Target, a RusA family crossover junction endodeoxyribonuclease from Bacillota, possibly one domain of it: MRNSFFIAMRVPTATHQEHKVSVVHGKPRFYEPPEVKDARQSYMAHLSKYAPREPWQGPIRLEVKFLYRDESLLTEWAWKTTKPDTDNMIKLLKDCMTRTGFWKDDCQVVSEQVEKFYSRDHEGVYIVVRTLA
Starting binder, an 82-residue minibinder: NDEADRAIAAYAARARERAMEELARRNPTNPEEGEQAVDAIQVDLAEEFNGMGYDSPDEEEKMLLAMFDIIRDVREEARRRL

Modelled complex:
């Protein structure tokens, strides 16, 4: 089984590897940075439209291209060599794909390719997800 | 596949016309409204193109690139009007 789709959204530049801790009314509270919270909400809304009717079983390959818009580029799809790190970006996305029902557990993703690009005109996330035999 | 290529080009041409009509209907009056209109059109176009099935990765890529060209053109037009 195979599904591919492009999510047109702002791609976060902050990582969610650090939860902020604040004290409200004398009690500690953990919360995500606002940019990460907004990205999670966007992922949840968009991914729910493309999730299979039932979570896929068995081994999965995941391919992801993150596109950050940079209108100063002379060429399309230049490699993005600055933060955020791909491992931090993919953690949030896989968590949202799990929650929206692409698979039961992200441990099923046995193969993945993650790339970051600048695009002159486009911002978003291109996803290909497929079952392996 | 020349037949698939022609079908993609024909669909993209009509999708471009619909996207330009939608920009005109939204009639943005400042740069912020212009970008908001383009972003909304991009979301709708992506949902439409994602709903289409393709037999090969090559056809998928061609369609993705066609969608990207449409959104570039819509953004340029929005900015030209403002």
């Amino acid at each position: 089984m195979r599904n591919s789709f492009f999510i047109a959204m702002r791609v976060p530049t902050a990582t969610h590897q650090e939860h902020k801790v604040s004290v409200v009314h004398g009690k500690p509270r953990f919360y995500e940075p606002p940019e990460v919270k907004d990205a999670r909400q966007s992922y949840m809304a968009h991914l729910s439209k493309y999730a299979p009717r039932e979570p896929w079983q068995g081994p999965i390959r995941l391919e992801v291209k993150f596109l950050y818009r940079d209108e100063s580029l002379l060429t399309e799809w230049a490699w993005k060599t600055t933060k955020p790190d791909t491992d931090n970006m993919i953690k949030l996305l896989k968590d949202c794909m799990t929650r929206t029902g692409f698979w039961k557990d992200d441990c099923q993703v046995v193969s993945e390719q993650v790339e970051k690009f600048y695009s002159r005109d486009h911002e978003g996330v291109y996803i290909v997800v497929r079952t392996l035999a | 596949n020349d037949e698939a290529d022609r079908a993609i080009a024909a669909y993209a041409a009509r999708a471009r016309e619909r996207a330009m009509e939608e920009l005109a209907r939204r009639n943005p009056t400042n740069p912020e409204e212009g970008e908001q209109a383009v972003d909304a059109i991009q979301v709708d176009l992506a949902e439409e193109f994602n709903g289409m099935g393709y037999d090969s990765p090559d056809e998928e890529e061609k369609m993705l690139l066609a969608m990207f060209d449409i959104i570039r053109d819509v953004r340029e037009e929005a900015r030209r009007r403002l």

Both the structures and the binding outcomes below are computed; none has been measured.

The site on the target mixes a greasy patch (F5, F6, L67, W77, Y126) with charged residues: R2, K49 and R69 are basic, while E71, E76 and D121 are acidic. The binder meets it with helices 2 and 3. On helix 2, N50 hydrogen-bonds to the target's Y50 and to the backbone of its F6, and E47 forms a salt bridge with K49. On helix 3, E60 pairs with the target's R2, L64, M67 and F68 lie against F6, and R79 pairs with E71. This starting design is the first template.

## Trial 1: position 42

How would Q42H change the design's interaction with the target?

Prediction: It would weaken it, and by a large margin. In the template, Q42 on helix 2 rests against the target's A8. With histidine there, the model gives no dependable docked arrangement, so no new contacts can be read. One modest contact with A8 doesn't explain so large a drop. The template is unchanged.

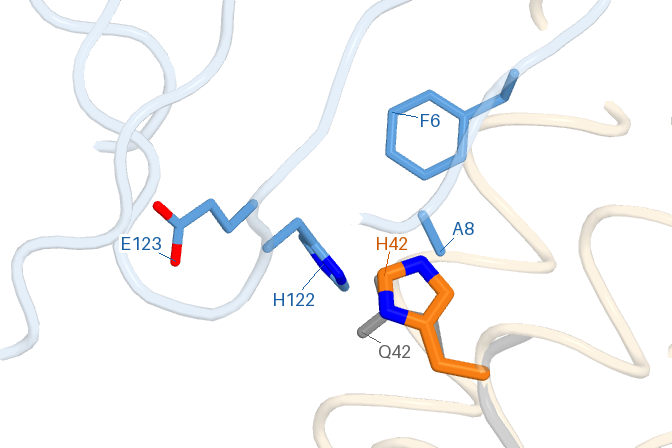
Close-up of Q42H, laid onto the earlier pose, with the old side chain gray, the new one orange and the target's F6, A8, H122 and E123 blue. The close-ups each come from a single predicted structure, whose polar contacts are dashed; some don't hold up in repeat predictions, and the text doesn't count them.

## Trial 2: positions 46, 50, 60 and 68

Might the A46I/N50R/E60R/F68Y variant be expected to bind the target more poorly?

Prediction: Yes, much poorer binding is expected. A46 only grazes the target, but N50 and E60 hydrogen-bond to it and F68 lies against F6, L67, W77 and H122. E60R also reverses a charge, and would put arginine near the target's R2; that repulsion may contribute. The docked pose is unreliable and the four edits arrive together, so none can be singled out. The template stays.

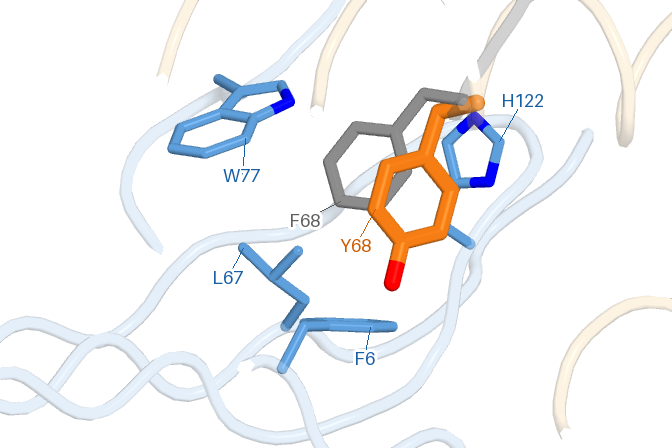
Close-up of F68Y, laid onto the earlier pose, with the target's F6, L67, W77 and H122.

## Trial 3: positions 42 and 69

Statement: Q42M/D69R would impair recognition of the target. True?

Prediction: Not true; recognition would improve greatly. M42 now reaches the target's F6 and H122 as well as A8, while position 69 on helix 3 has no steady contact before or after. Methionine's greasy side chain plausibly suits F6, but the two edits aren't tested apart, so the credit stays shared. Elsewhere, the binder's D39 gains a hydrogen bond to H122. Both edits enter the template.

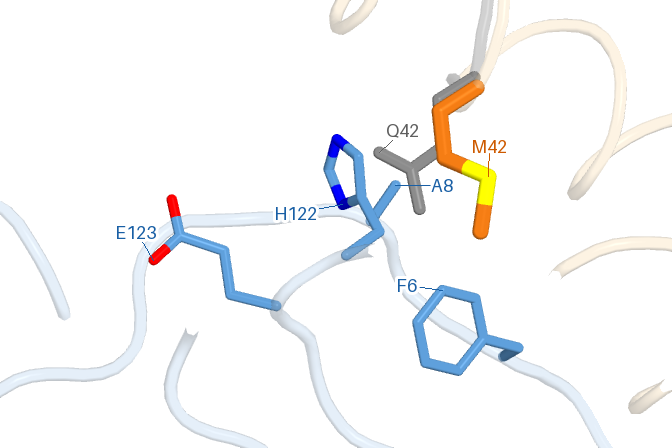
Close-up of Q42M with the target's F6, A8, H122 and E123.

## Trial 4: position 68

When comparing with the template, could you kindly tell me if the F68L version has improved binding to the target?

Prediction: No, binding has declined, and by a wide margin. F68 on helix 3 lies against the target's F6, L67, E76 and H122. Leucine is greasy too, but smaller and not aromatic, so in this template it may fill the space less well. No trustworthy pose comes back to test that idea. F68 remains.

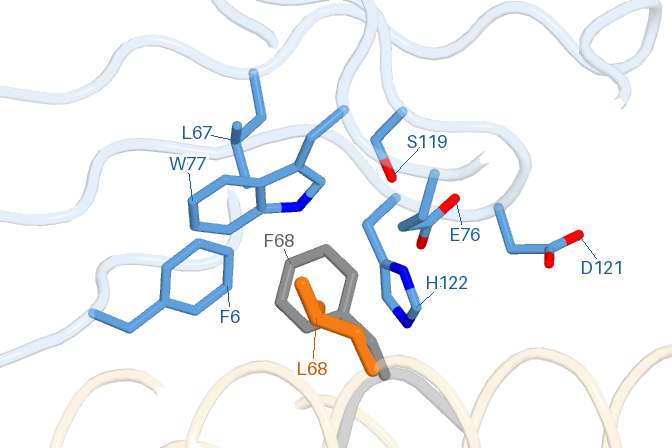
Close-up of F68L with the target's F6, L67, E76, W77, S119, D121 and H122.

## Trial 5: positions 35, 68, 75 and 79

Assuming the E35Q/F68L/R75D/R79Y variant were built, would it beat the template at binding the target?

Prediction: Probably not; it would fall far short. F68L returns here, already predicted to be costly alone in this same template. R75 hydrogen-bonds to the backbone of the target's D121 and R79 pairs with E71; swapping in an acid and a tyrosine removes two positive charges near those acidic residues, which may add to the loss. E35 only grazes the target's R69. The pose is unreliable, and the template holds.

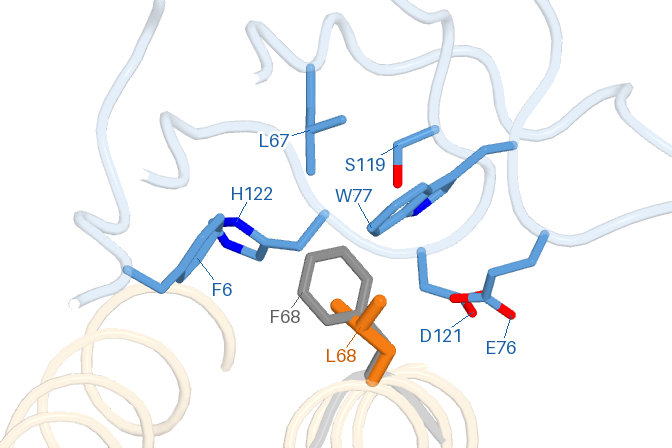
Close-up of F68L, laid onto the earlier pose, with the target's F6, L67, E76, W77, S119, D121 and H122.

## Trial 6: position 61

How would E61L change the design's interaction with the target?

Prediction: It would strengthen it, plainly though not hugely. E61 on helix 3 has no steady contact, whereas L61 lies against the target's W77. A greasy side chain beside a large aromatic one is a likely source of the gain. The binder's R69 also forms a salt bridge with E76, while M42 loses A8 and R72 loses its salt bridge with D121. E61L joins the template.

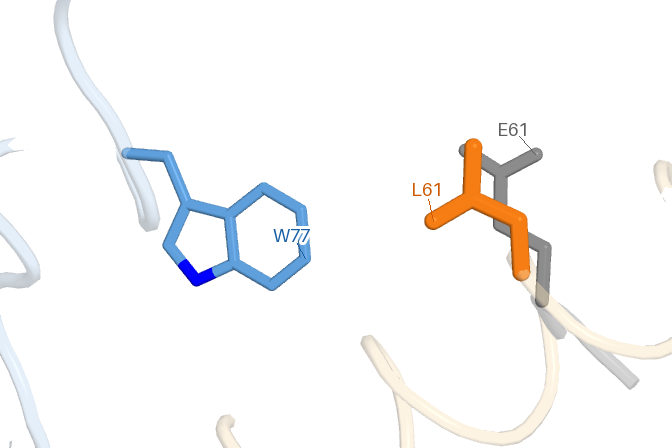
Close-up of E61L with the target's W77.

## Trial 7: position 50

Might the N50F variant be expected to bind the target more poorly?

Prediction: Yes, far poorer binding is expected. N50 on helix 2 touches the target's F5 and Y50, and hydrogen-bonds to Y50 and to the backbone of F6. Phenylalanine's side chain can't form such hydrogen bonds, and greasy neighbors may not repay that loss. No dependable pose shows where F50 would go. The template keeps N50.

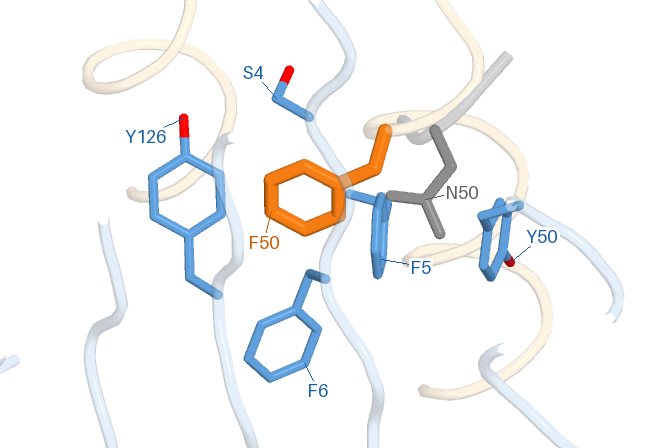
Close-up of N50F, laid onto the earlier pose, with the target's S4, F5, F6, Y50 and Y126.

## Trial 8: positions 39, 49, 57 and 79

Statement: D39Q/F49Y/P57M/R79N would impair recognition of the target. True?

Prediction: True, recognition would be badly impaired. D39 hydrogen-bonds to the target's H122, F49 lies against F6 and Y126, P57 merely grazes R2, and R79 pairs with E71. Asparagine has no charge, so the salt bridge to E71 can't survive, one possible part of the loss. The model settles on no clear pose, and the edits can't be separated. None is kept.

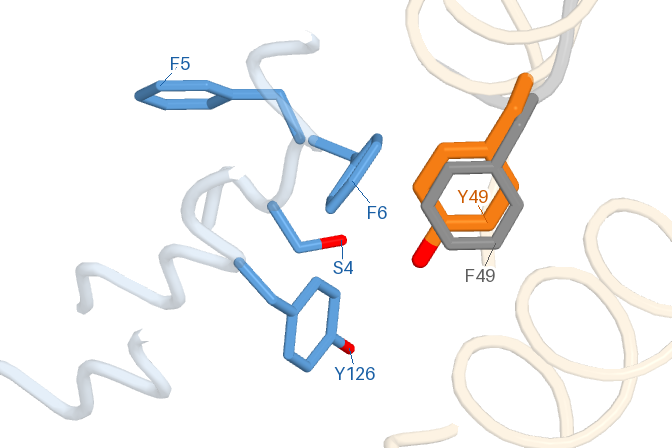
Close-up of F49Y with the target's S4, F5, F6 and Y126.

## Trial 9: position 65

When comparing with the template, could you kindly tell me if the L65K version has improved binding to the target?

Prediction: No, binding is on a par. L65 on helix 3 touches the target's E76 and W77; K65 keeps W77 but not the contact with E76. Lysine's long carbon chain can still lie along an aromatic ring, which probably explains why so little changes. The template keeps L65.

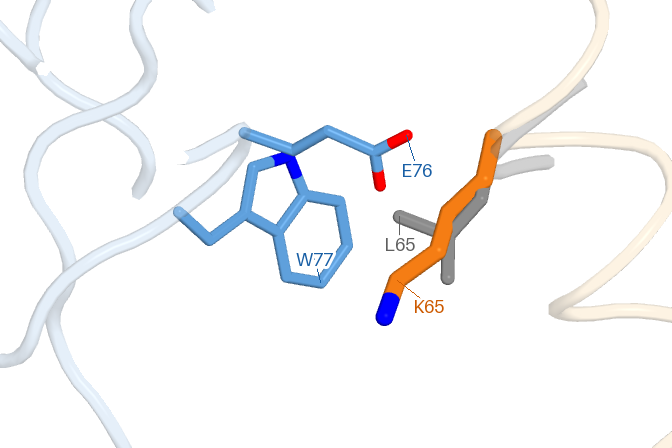
Close-up of L65K with the target's E76 and W77.

## Trial 10: positions 29, 65, 68 and 70

Assuming the T29K/L65K/F68L/I70V variant were built, would it beat the template at binding the target?

Prediction: Most likely, yes, by a plain margin. F68L looked very costly in trial 4, but the template then lacked L61. Here L68 keeps the target's F6 and W77 while giving up L67 and H122. The binder's R72 regains its salt bridge with D121 and R75 adds a hydrogen bond to H122, though D39 loses its own. Positions 29 and 70 have no steady contact. These opposite charges may help, but no single edit earns the credit. All four enter the template.

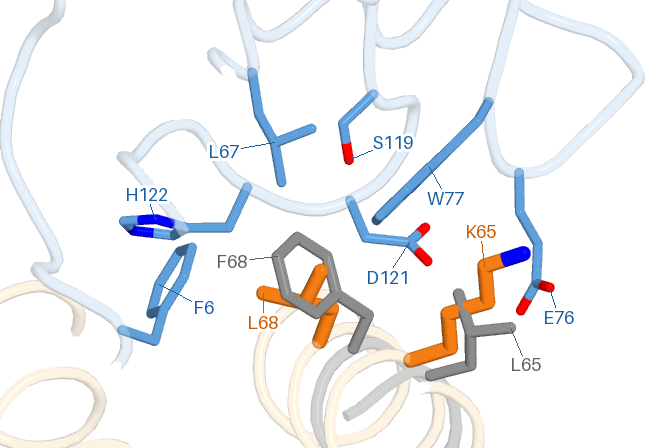
Close-up of F68L and L65K with the target's F6, L67, E76, W77, S119, D121 and H122.

## Trial 11: positions 42 and 72

How would M42S/R72W change the design's interaction with the target?

Prediction: It likely wouldn't change it. S42 gives up F6 and A8 but hydrogen-bonds to the target's H122. W72 loses the salt bridge with D121, yet still lies against D121 and R120 and adds E71. New contacts may offset lost ones: a polar bond at 42, broad aromatic surface at 72. The template keeps M42 and R72.

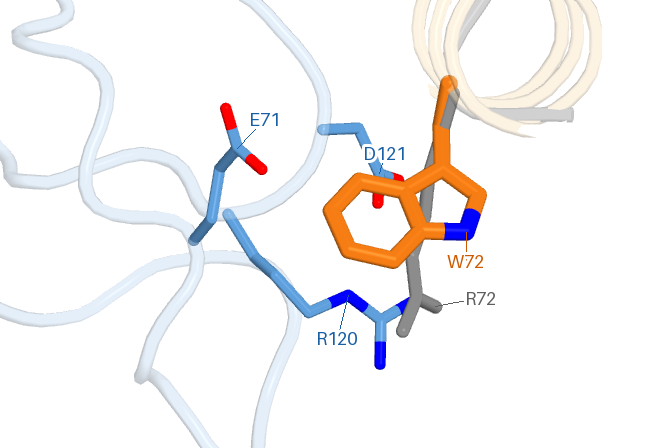
Close-up of R72W with the target's E71, R120 and D121.

## Trial 12: positions 72 and 75

Might the R72K/R75K variant be expected to bind the target more poorly?

Prediction: Yes, much poorer binding is expected. K72 keeps a salt bridge with the target's D121, but K75 loses the hydrogen bonds to H122 and the backbone of D121 and only grazes A8. Lysine matches arginine's charge but has fewer hydrogen-bonding groups, a possible reason. The whole pose also shifts, breaking the E47 to K49 salt bridge, so the blame can't be pinned on one edit. Both arginines stay.

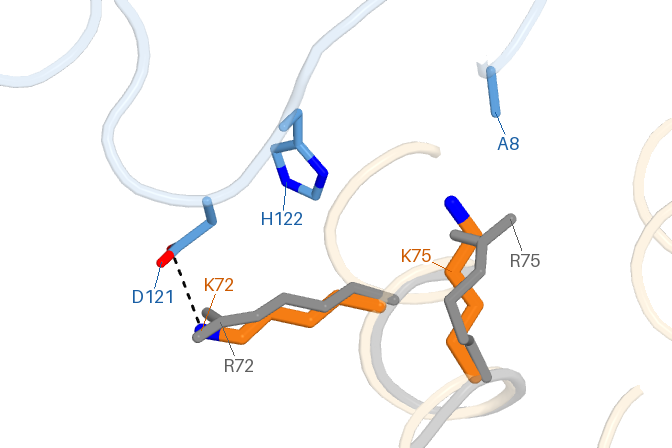
Close-up of R72K and R75K, with the old binder laid onto the new pose, and the target's A8, D121 and H122.

## Trial 13: positions 57, 60, 64 and 72

Statement: P57Y/E60V/L64W/R72Y would impair recognition of the target. True?

Prediction: True, recognition would be severely impaired. E60 pairs with the target's R2 and hydrogen-bonds to S4 and Y126; L64 touches F6 and Y126. Valine can offer R2 no charge, which may matter, but four edits change at once and no reliable pose emerges. The template is untouched.

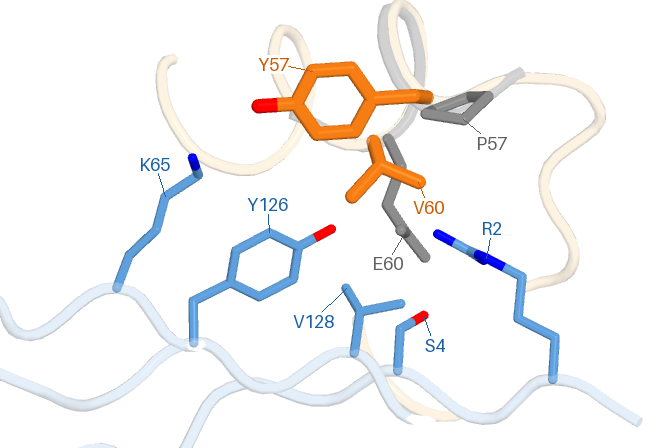
Close-up of P57Y and E60V, laid onto the earlier pose, with the target's R2, S4, K65, Y126 and V128.

## Trial 14: positions 35, 46, 57 and 60

When comparing with the template, could you kindly tell me if the E35D/A46G/P57F/E60H version has improved binding to the target?

Prediction: No, binding has declined sharply. Yet F57 gains contacts with the target's R2, S4, V128 and R130, and H60 keeps hydrogen bonds to S4 and Y126. What disappears is E60's salt bridge with R2, a plausible cost, since histidine has no negative charge. E35 and A46 lose only slight contacts. Extra contact, then, doesn't guarantee a better prediction. The template stands.

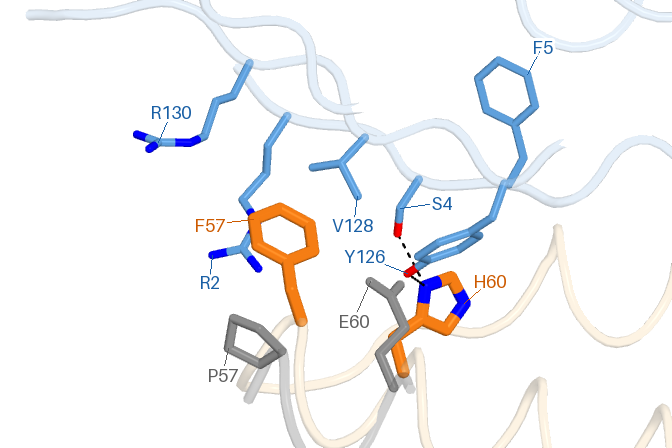
Close-up of E60H and P57F with the target's R2, S4, F5, Y126, V128 and R130.

## Trial 15: positions 46 and 61

Assuming the A46E/L61I variant were built, would it beat the template at binding the target?

Prediction: Probably not; it would fall far short. A46 on helix 2 grazes the target's F6, and L61 lies against W77. Isoleucine is as greasy as leucine, so putting a charged glutamate near F6 may be the greater problem, but the pair isn't split and the pose is unclear. Neither edit is kept.

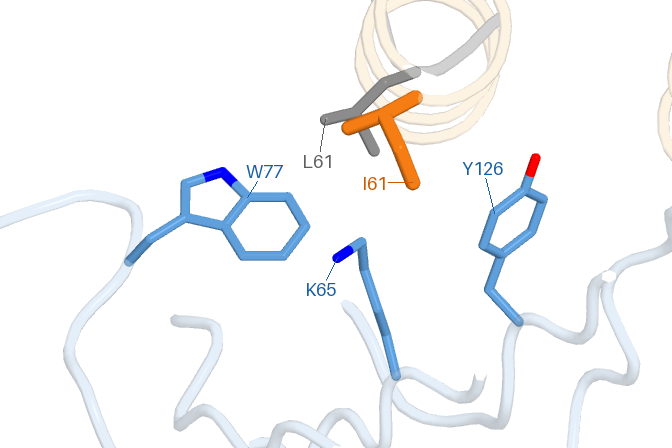
Close-up of L61I with the target's K65, W77 and Y126.

## Trial 16: position 58

How would D58E change the design's interaction with the target?

Prediction: It likely wouldn't change it. Position 58 on helix 3 has no steady contact with the target either way, and both side chains are acidic, which fits the flat result. The template keeps D58.

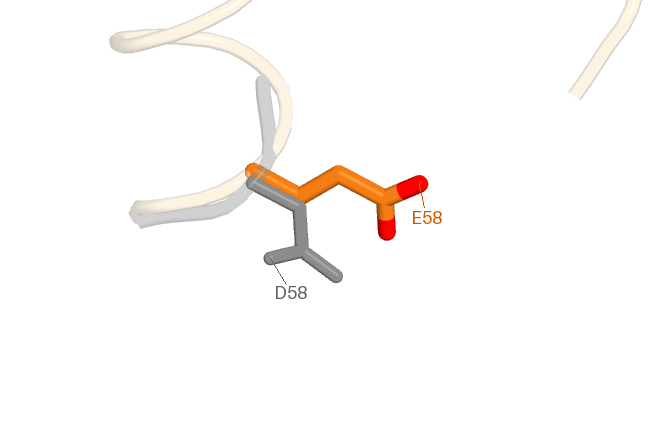
Close-up of D58E, with no target residue close enough to be drawn.

## Trial 17: positions 47, 69, 75 and 79

Might the E47I/R69H/R75H/R79N variant be expected to bind the target more poorly?

Prediction: Yes, far poorer binding is expected. The template's salt bridges from E47 to the target's K49, R69 to E76 and R79 to E71 all vanish. I47 instead touches N3 and S4, H69 moves to H122, and positions 75 and 79 lose steady contact. Losing so many charge pairs probably hurts, though the binder also adopts a different pose and the edits can't be ranked. The template is unchanged.

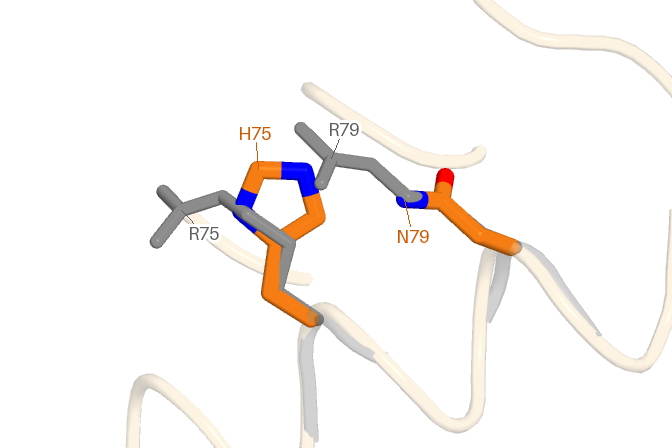
Close-up of R75H and R79N, with the old binder laid onto the new pose and no target residue close enough to be drawn.

## The overall best

The best design is the template from trial 10, carrying Q42M, D69R, E61L, T29K, L65K, F68L and I70V. It is predicted to bind far better than the starting design.

Final design: NDEADRAIAAYAARARERAMEELARRNPKNPEEGEQAVDAIMVDLAEEFNGMGYDSPDEELKMLKAMLRVIRDVREEARRRL

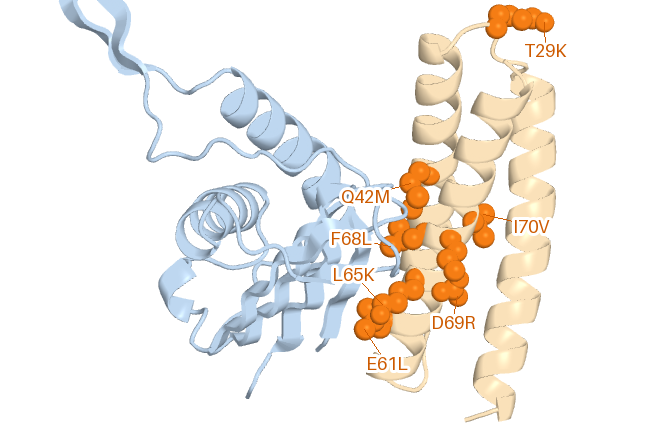
The whole final complex, with the target pale blue, the binder pale orange and the side chains that differ from the start shown as orange spheres.

## What this target wants from a binder

The predictions favor a greasy center framed by well-placed charges. Toward the target's W77, leucine at 61 is the clearest single gain, while 65 accepts leucine or lysine. Position 68 depends on its surroundings: leucine fails in an earlier template but belongs to the best design. At 42, methionine is in the best design and serine is tolerated alongside R72W, but histidine is predicted to be harmful in the starting design.

Asparagine at 50 is worth keeping, since phenylalanine alone is very costly. An acid at 60, facing the target's R2, also looks valuable: arginine, valine and histidine all appear in failing designs, though always with other edits. The same caution applies to arginines 75 and 79, near the target's D121 and E71, where every replacement sits in a failing combination. Position 72 seems more flexible, as tryptophan is tolerated with M42S.

The predictions advise against trading N50's hydrogen bonds for grease, or stripping away several charge pairs at once. New contacts alone are no assurance of a better design.